A helical surface crowded with charged side chains poses a chemical problem: a binder must cover its exposed hydrocarbon while compensating the polar groups it takes away from water. The site on 50S ribosomal protein L29 from Prochlorococcus was of this kind, with glutamates, lysines and an arginine lying among leucines, isoleucines and a tyrosine. The binder was a nanobody, with three variable loops (CDR1, CDR2 and CDR3) on a framework. All structures and outcomes here were computed rather than measured, and real binding may differ.

Target sequence: MLNKKMKSPTEEEFEESIKELSEYKNRLEKEVVTISQKLKIPQRKIESIVNSHQELNKIKIILSKLYKQKENATSNLLL

Starting nanobody: DVQLVESGGGVVQPGGSLRLSCVASGYTSSLIVLGWYRQAPGKEREKVAHIVGESDTGYADSAKGRFTISRDESKNTVYLQMNSLRPEDTAAYYCRALSEDTLEIYWGQGTLVTVSS

Modelled complex:
Amino acid sequence: MLNKKMKSPTEEEFEESIKELSEYKNRLEKEVVTISQKLKIPQRKIESIVNSHQELNKIKIILSKLYKQKENATSNLLL
Amino acid sequence: DVQLVESGGGVVQPGGSLRLSCVASGYTSSLIVLGWYRQAPGKEREKVAHIVGESDTGYADSAKGRFTISRDESKNTVYLQMNSLRPEDTAAYYCRALSEDTLEIYWGQGTLVTVSS
């Protein structure tokens, strides 16, 4: 019987994906702020726009899950 | 539940061009980070290019200015346009994808690119 667990990313591959997503999040946030400033939106409202931005929030959730999956994989070795 | 199949590799002279394709099948709507990697014989696999979402791209220094990654979501395909090819670009090229739903990384089986005079 060949019973292999689903292939997990190497630590380097996993960290590379986190880096790529984090850089995208930062660029998108900067774009949202820049566009808002060009439209002369007050700074307080810009913060609200960023915090409610659907794509930024989606990426934040994905990053949180990736970090948690990394943490859970370590914990499962001890169970 | 995602399969990636590369094509477009071949033999080309230095200075030539090739366009690689990676067709995704299965649960492809969850793919958020896609990329191209390569591995020359006896070397570690290295990143060539990536795309996040539909248009956010990044490149290894060795690829900048010569290679372009792009995505056609309607065809579930990611491309690598390779121009000004050099002998050191000779490698197996692999497509890679991260699913946002499963947080798994999928790899294709690779396509060979040989650049020789």

Residues are numbered sequentially along each chain, without an antibody numbering scheme. Every replacement was made in the binder, and each variant was built on, and compared with, the best design so far.

## Variant 1: positions 33 and 105

V33→M in CDR1 was paired with I105→L in CDR3. V33 had packed against target E20 and L21, and I105 against target P9 and E13. The pair was predicted to be strongly deleterious, and no reliable binding geometry emerged. The long methionine may have fitted poorly in a space suited to a compact, branched residue, though either replacement could have contributed.

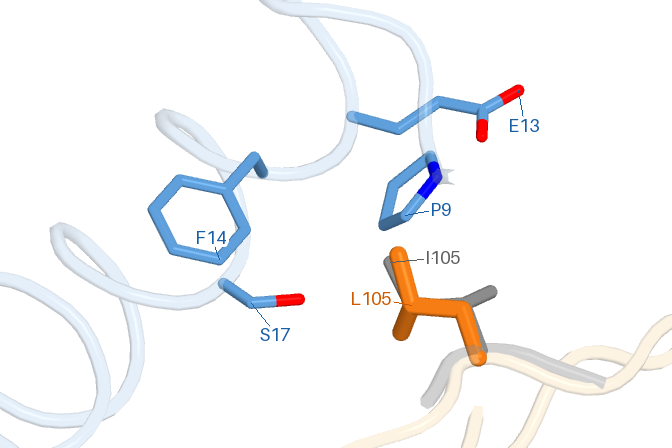
I105→L overlaid on the earlier design's pose near target P9, E13 and F14, with the old side chain gray, the new one orange and target residues blue. Each close-up shows one of several predicted models, with close polar atoms joined by dashes; a bond that most other predictions lack is treated as absent in the text.

## Variant 2: positions 104 and 105

I105→L was tried again, now with E104→L, at a CDR3 position that had no lasting target contact. Predicted binding was essentially unchanged, so the starting design was kept. L104 stayed off the target, L105 lay against target E13 and F14, and the backbone of binder L103 gained a hydrogen bond to target Q69. Leucine thus appeared tolerable at 105, casting suspicion on the methionine in variant 1.

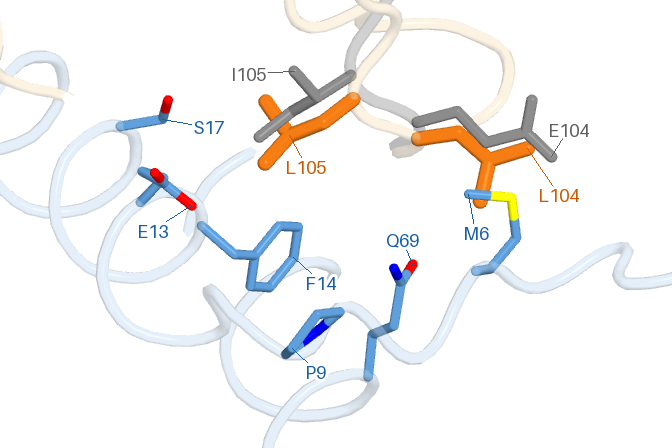
I105→L and E104→L, with target P9, E13, F14 and Q69.

## Variant 3: positions 96, 98 and 105

Within CDR3, R96→V and L98→Y accompanied I105→L. R96 had formed a salt bridge with target E20 and hydrogen bonds to target S17 and the E13 backbone, while L98 had rested on target L66. The set was predicted to destabilize the complex severely, leaving the binder's placement uncertain. Valine could supply none of arginine's polar bonds, a plausible cause, although the bulkier tyrosine might also have interfered.

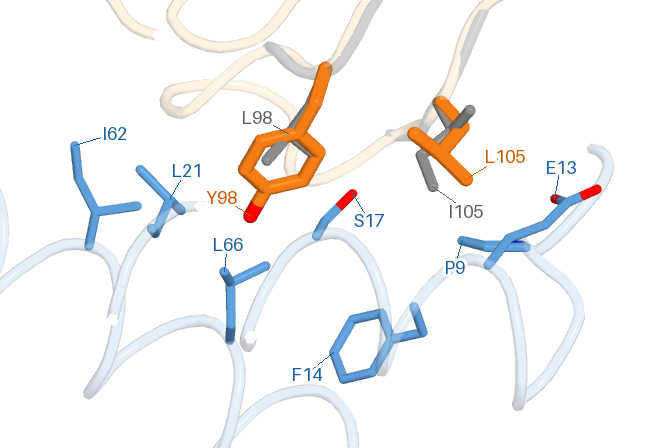
I105→L and L98→Y superimposed on the earlier design's pose, with target P9, E13 and L66.

## Variant 4: position 56

D56→M replaced a CDR2 aspartate that had packed on target Y24 and formed a salt bridge with target R27. This was predicted to weaken binding. Methionine touched both residues but could not pair with the arginine's charge, and its packing apparently did not repay that loss.

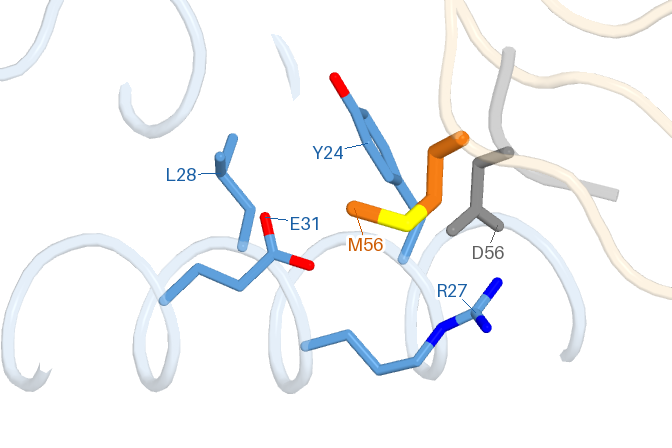
D56→M beside target Y24 and R27.

## Variant 5: position 33

V33→I enlarged the side chain facing target E20 and L21 by one carbon. The replacement was predicted to be beneficial, and this variant became the best design so far. Isoleucine kept those contacts and also reached target S17. It probably filled the space more completely while preserving valine's branching next to the backbone.

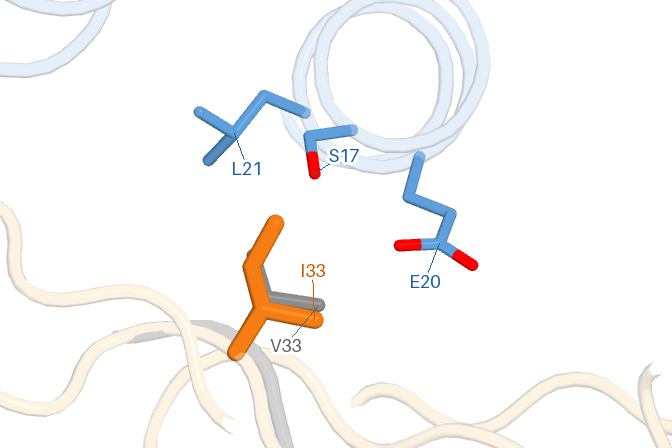
V33→I with target S17, E20 and L21.

## Variant 6: positions 32, 52 and 98

I32→Q, V52→I and L98→I altered all three loops. The old residues had contacted target L21 (from I32), E20 and Y24 (from V52), and L66 (from L98). Predicted binding was greatly reduced, with no dependable arrangement of the two chains. Setting a polar amide against the target's leucine may have been costly, but the two subtler changes of shape could not be excluded.

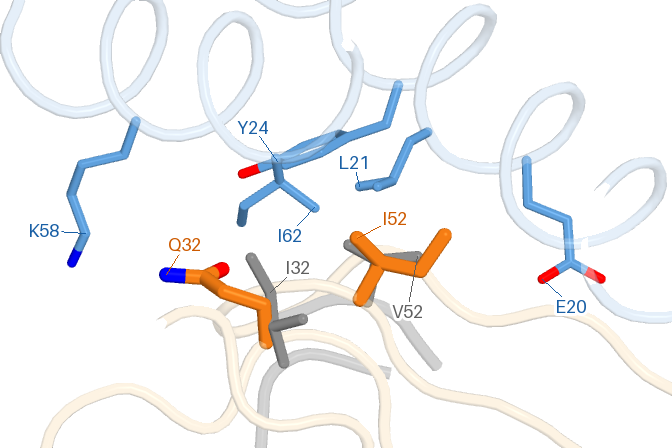
V52→I and I32→Q near target E20, L21 and Y24.

## Variant 7: positions 33, 102 and 103

I33→F came with T102→I and L103→V in CDR3. I33 had lain against target S17, E20 and L21; T102 had only grazed target Q69; and L103 had spanned target K65, L66 and Q69. Together they were predicted to be highly deleterious, and the binder could not be placed with confidence. A ring might have crowded position 33, or valine might have been too short at 103.

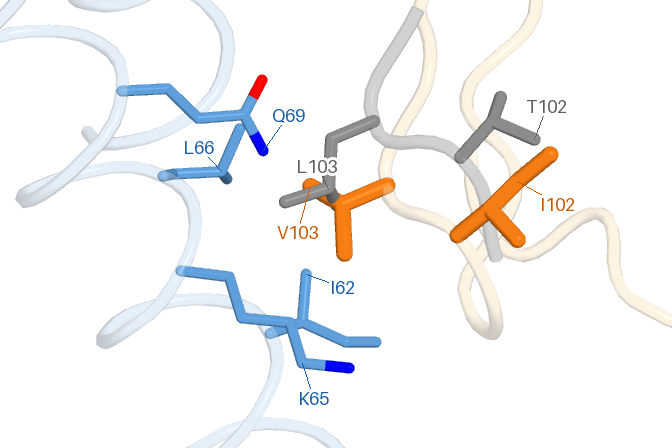
L103→V and T102→I with target K65, L66 and Q69.

## Variant 8: positions 50, 52 and 104

H50→F and V52→I in CDR2 were combined with E104→Q. H50 had packed against target E20, V52 against target E20 and Y24, and E104 against nothing consistently. The combination was predicted to weaken binding. F50 merely brushed target E20 and R27, I52 kept valine's partners, Q104 made no lasting contact, and binder I32 lost target L21. The added bulk in CDR2 may have eased the binder away from the helix.

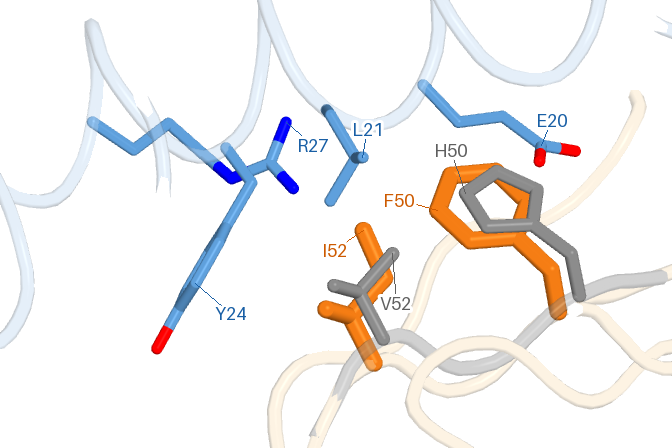
V52→I and H50→F facing target E20, Y24 and R27.

## Variant 9: positions 33, 98 and 103

I33→Y, L98→V and L103→M changed the residues covering target S17, E20 and L21 (from I33), L66 (from L98), and K65, L66 and Q69 (from L103). A large destabilization of the complex was predicted, without a trustworthy binding geometry. This again suggested limited room for a ring at 33, though the CDR3 replacements confounded that reading.

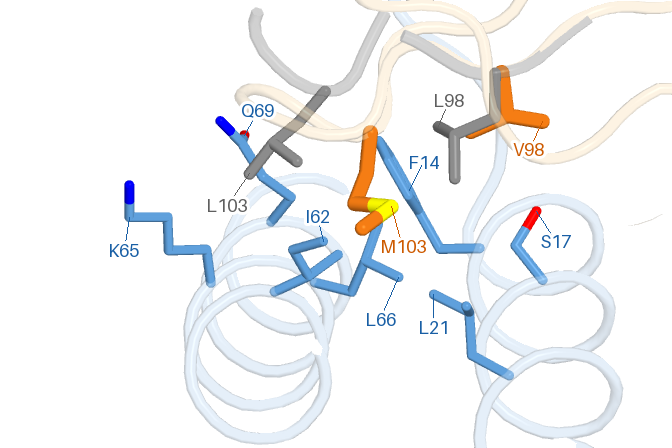
L103→M and L98→V laid onto the earlier design's pose, with target K65, L66 and Q69.

## Variant 10: positions 52, 56 and 104

V52→A and D56→Y were made with E104→Q. V52 had touched target E20 and Y24, D56 had touched target Y24 and paired with R27, and E104 had no steady partner. Predicted binding was improved, and all three replacements were carried forward.

Y56 packed along target Y24, R27 and L28 and hydrogen-bonded to target E31. A52 retained only target Y24, and Q104 remained out of contact. Elsewhere, binder I32 gained target Y24, the backbone of binder T57 hydrogen-bonded to target R27, and binder I33 lost target S17. Unlike methionine, tyrosine offered a broad ring and a polar tip, which may have outweighed the lost salt bridge. Alanine may have let the loop settle closer, but no replacement was isolated.

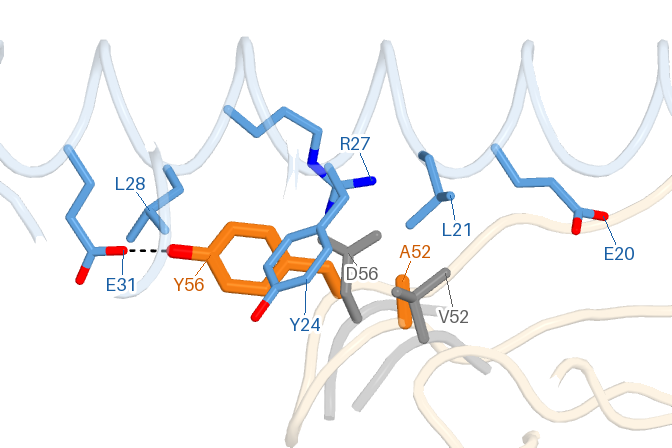
D56→Y and V52→A with target Y24, R27, L28 and E31.

## Variant 11: position 100

E100→L removed a CDR3 glutamate that had packed against target K58 and I62 and formed a salt bridge with K58. This single replacement was predicted to weaken binding drastically, and no convincing complex was modelled. Leucine offered hydrocarbon but no partner for the lysine's charge, suggesting that the ion pair helped anchor the loop.

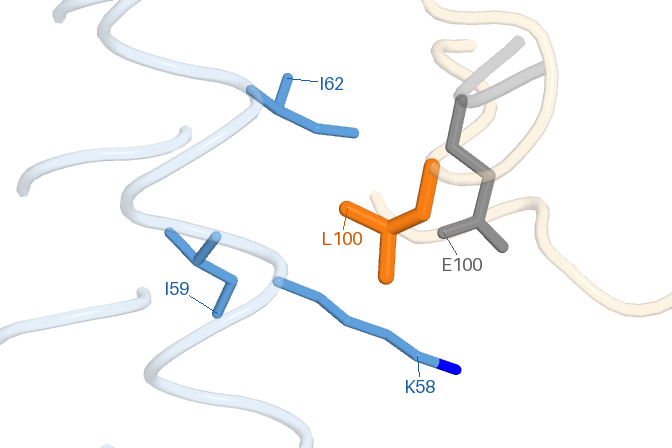
E100→L near target K58 and I62.

## Variant 12: positions 50, 103 and 105

H50→R, L103→M and I105→K were introduced together. H50 had contacted target E20, L103 target I62 and K65, and I105 target E13. The variant was predicted to be strongly deleterious.

Many new contacts nevertheless appeared. R50 formed a salt bridge with target E20, K105 paired with target E16 and hydrogen-bonded to S17, and M103 extended to target L66 and Q69. However, binder Y56 lost target L28 and E31, and binder I32 exchanged target Y24 for I62. The new charges may have shifted the binder at the expense of CDR2, or competed with binder K47 and R96, which already served those glutamates.

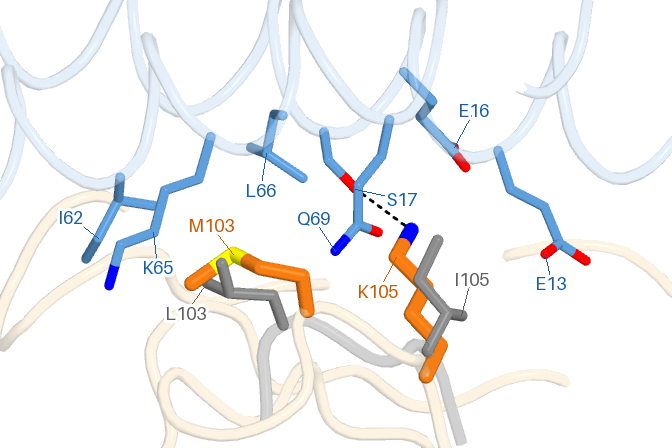
L103→M and I105→K with target E16, S17, I62, K65, L66 and Q69.

## Variant 13: positions 50, 52 and 100

H50→K, A52→F and E100→T replaced residues that had met target E20, Y24, and K58 with I62, respectively. Predicted binding fell sharply, and the binder's position became uncertain. As in variant 11, the charge opposite target K58 was gone, which might have sufficed. A phenyl ring in alanine's place could also have caused crowding.

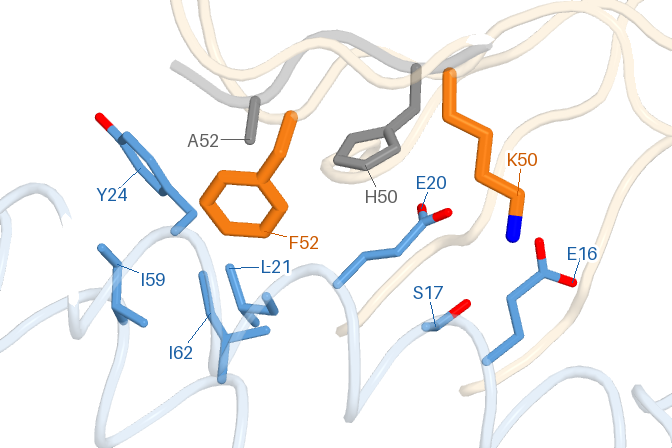
A52→F and H50→K near target E20, L21 and Y24.

## Variant 14: position 33

I33→S put a small polar residue where isoleucine had packed on target E20 and L21. It was predicted to destabilize the complex. Serine hydrogen-bonded to target E20 but gave up the packing, while binder L103 picked up target L66. A bond to a carboxylate that water could already satisfy was probably poor payment for uncovering a leucine.

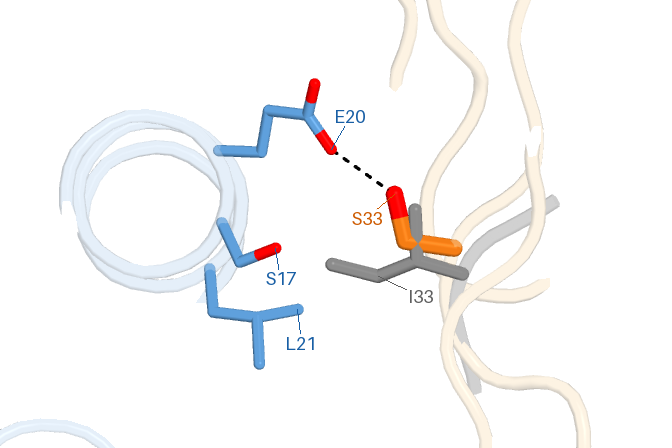
S17, E20 and L21 of the target around I33→S.

## Variant 15: positions 53 and 103

G53→Y in CDR2 was paired with L103→F. The glycine had scarcely reached target Y24, and the leucine had rested on target I62 and K65. Binding was predicted to be much weaker. Y53 packed on target Y24, F103 kept leucine's partners, and the binder backbone at 102 and 103 hydrogen-bonded to target Q69. Yet binder I32, Y56 and T57 lost their contacts with target Y24, L28 and R27, respectively. The rings may have displaced an already well-fitted CDR2.

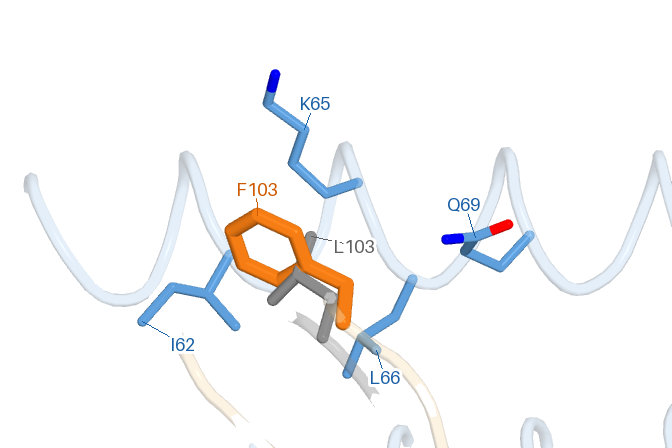
L103→F with target I62, K65 and Q69.

## Variant 16: positions 54 and 99

E54→A in CDR2 and S99→D in CDR3 changed residues that had no persistent target contact. The pair was predicted to stabilize the complex and was retained. Neither new residue engaged the target, so the contacts did not explain the gain. Loop conformation or longer-range electrostatics might have contributed.

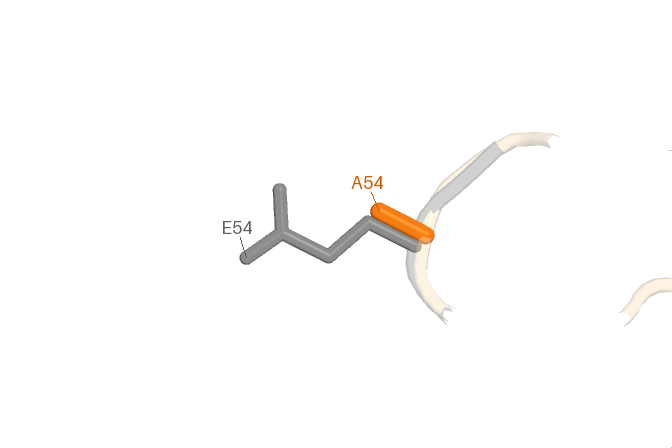
E54→A, with no target residue close enough to be drawn.

## Variant 17: positions 50, 56 and 57

H50→L, Y56→L and T57→I made CDR2 more aliphatic. H50 had touched target E20, Y56 had covered target Y24, R27 and L28 and bonded to E31, and the T57 backbone had bonded to target R27. The set was predicted to be severely deleterious. L50 still touched target E20, but L56 packed on target E23, Y24 and R27 without reaching L28 or E31, and I57 made no steady contact. Binder I32 and L103 also lost target Y24 and I62, respectively. Losing tyrosine's reach and the loop's hydrogen bonds was a likely cause.

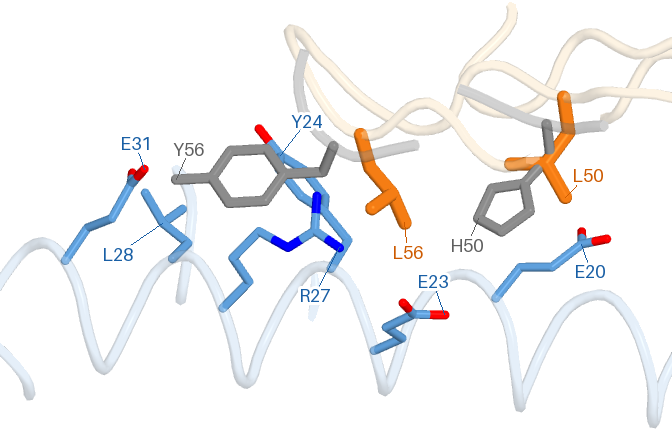
Y56→L and H50→L with target E20, E23, Y24, R27, L28 and E31.

## The design and its target

Variant 16 was the best overall, carrying V33→I, V52→A, E54→A, D56→Y, S99→D and E104→Q. Its interface was modelled with confidence, and its predicted binding was greatly improved over the start.

Final nanobody: DVQLVESGGGVVQPGGSLRLSCVASGYTSSLIILGWYRQAPGKEREKVAHIAGASYTGYADSAKGRFTISRDESKNTVYLQMNSLRPEDTAAYYCRALDEDTLQIYWGQGTLVTVSS

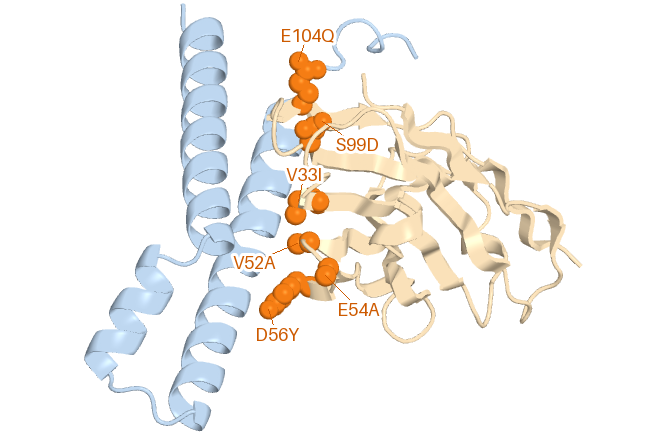
The whole final complex, with the target pale blue, the binder pale orange and side chains that differ from the start as orange spheres.

The predictions favored keeping established charge pairs: binder K47 and R96 against the target's E13, E16, S17 and E20 patch, and E100 against target K58. Of these, only E100 was tested alone. They also favored medium-sized, branched hydrophobic residues, with I32 and I33 over target L21, L103 on target I62 and K65, and isoleucine or leucine at 105 beside target E13. In CDR2, the preferred combination was H50 against target E20, a small residue at 52, and a tyrosine at 56 reaching from target Y24 to E31.

The predictions argued against removing the charge at 100 or putting serine at 33. On the weaker evidence of combined replacements, they also disfavored long or aromatic residues at 33, bulk at 52 and 53, substitutes for H50 or L103, and extra positive charges at the acidic patch. New contacts appeared to be worth little when they came at the cost of the fit around target Y24, R27 and L28.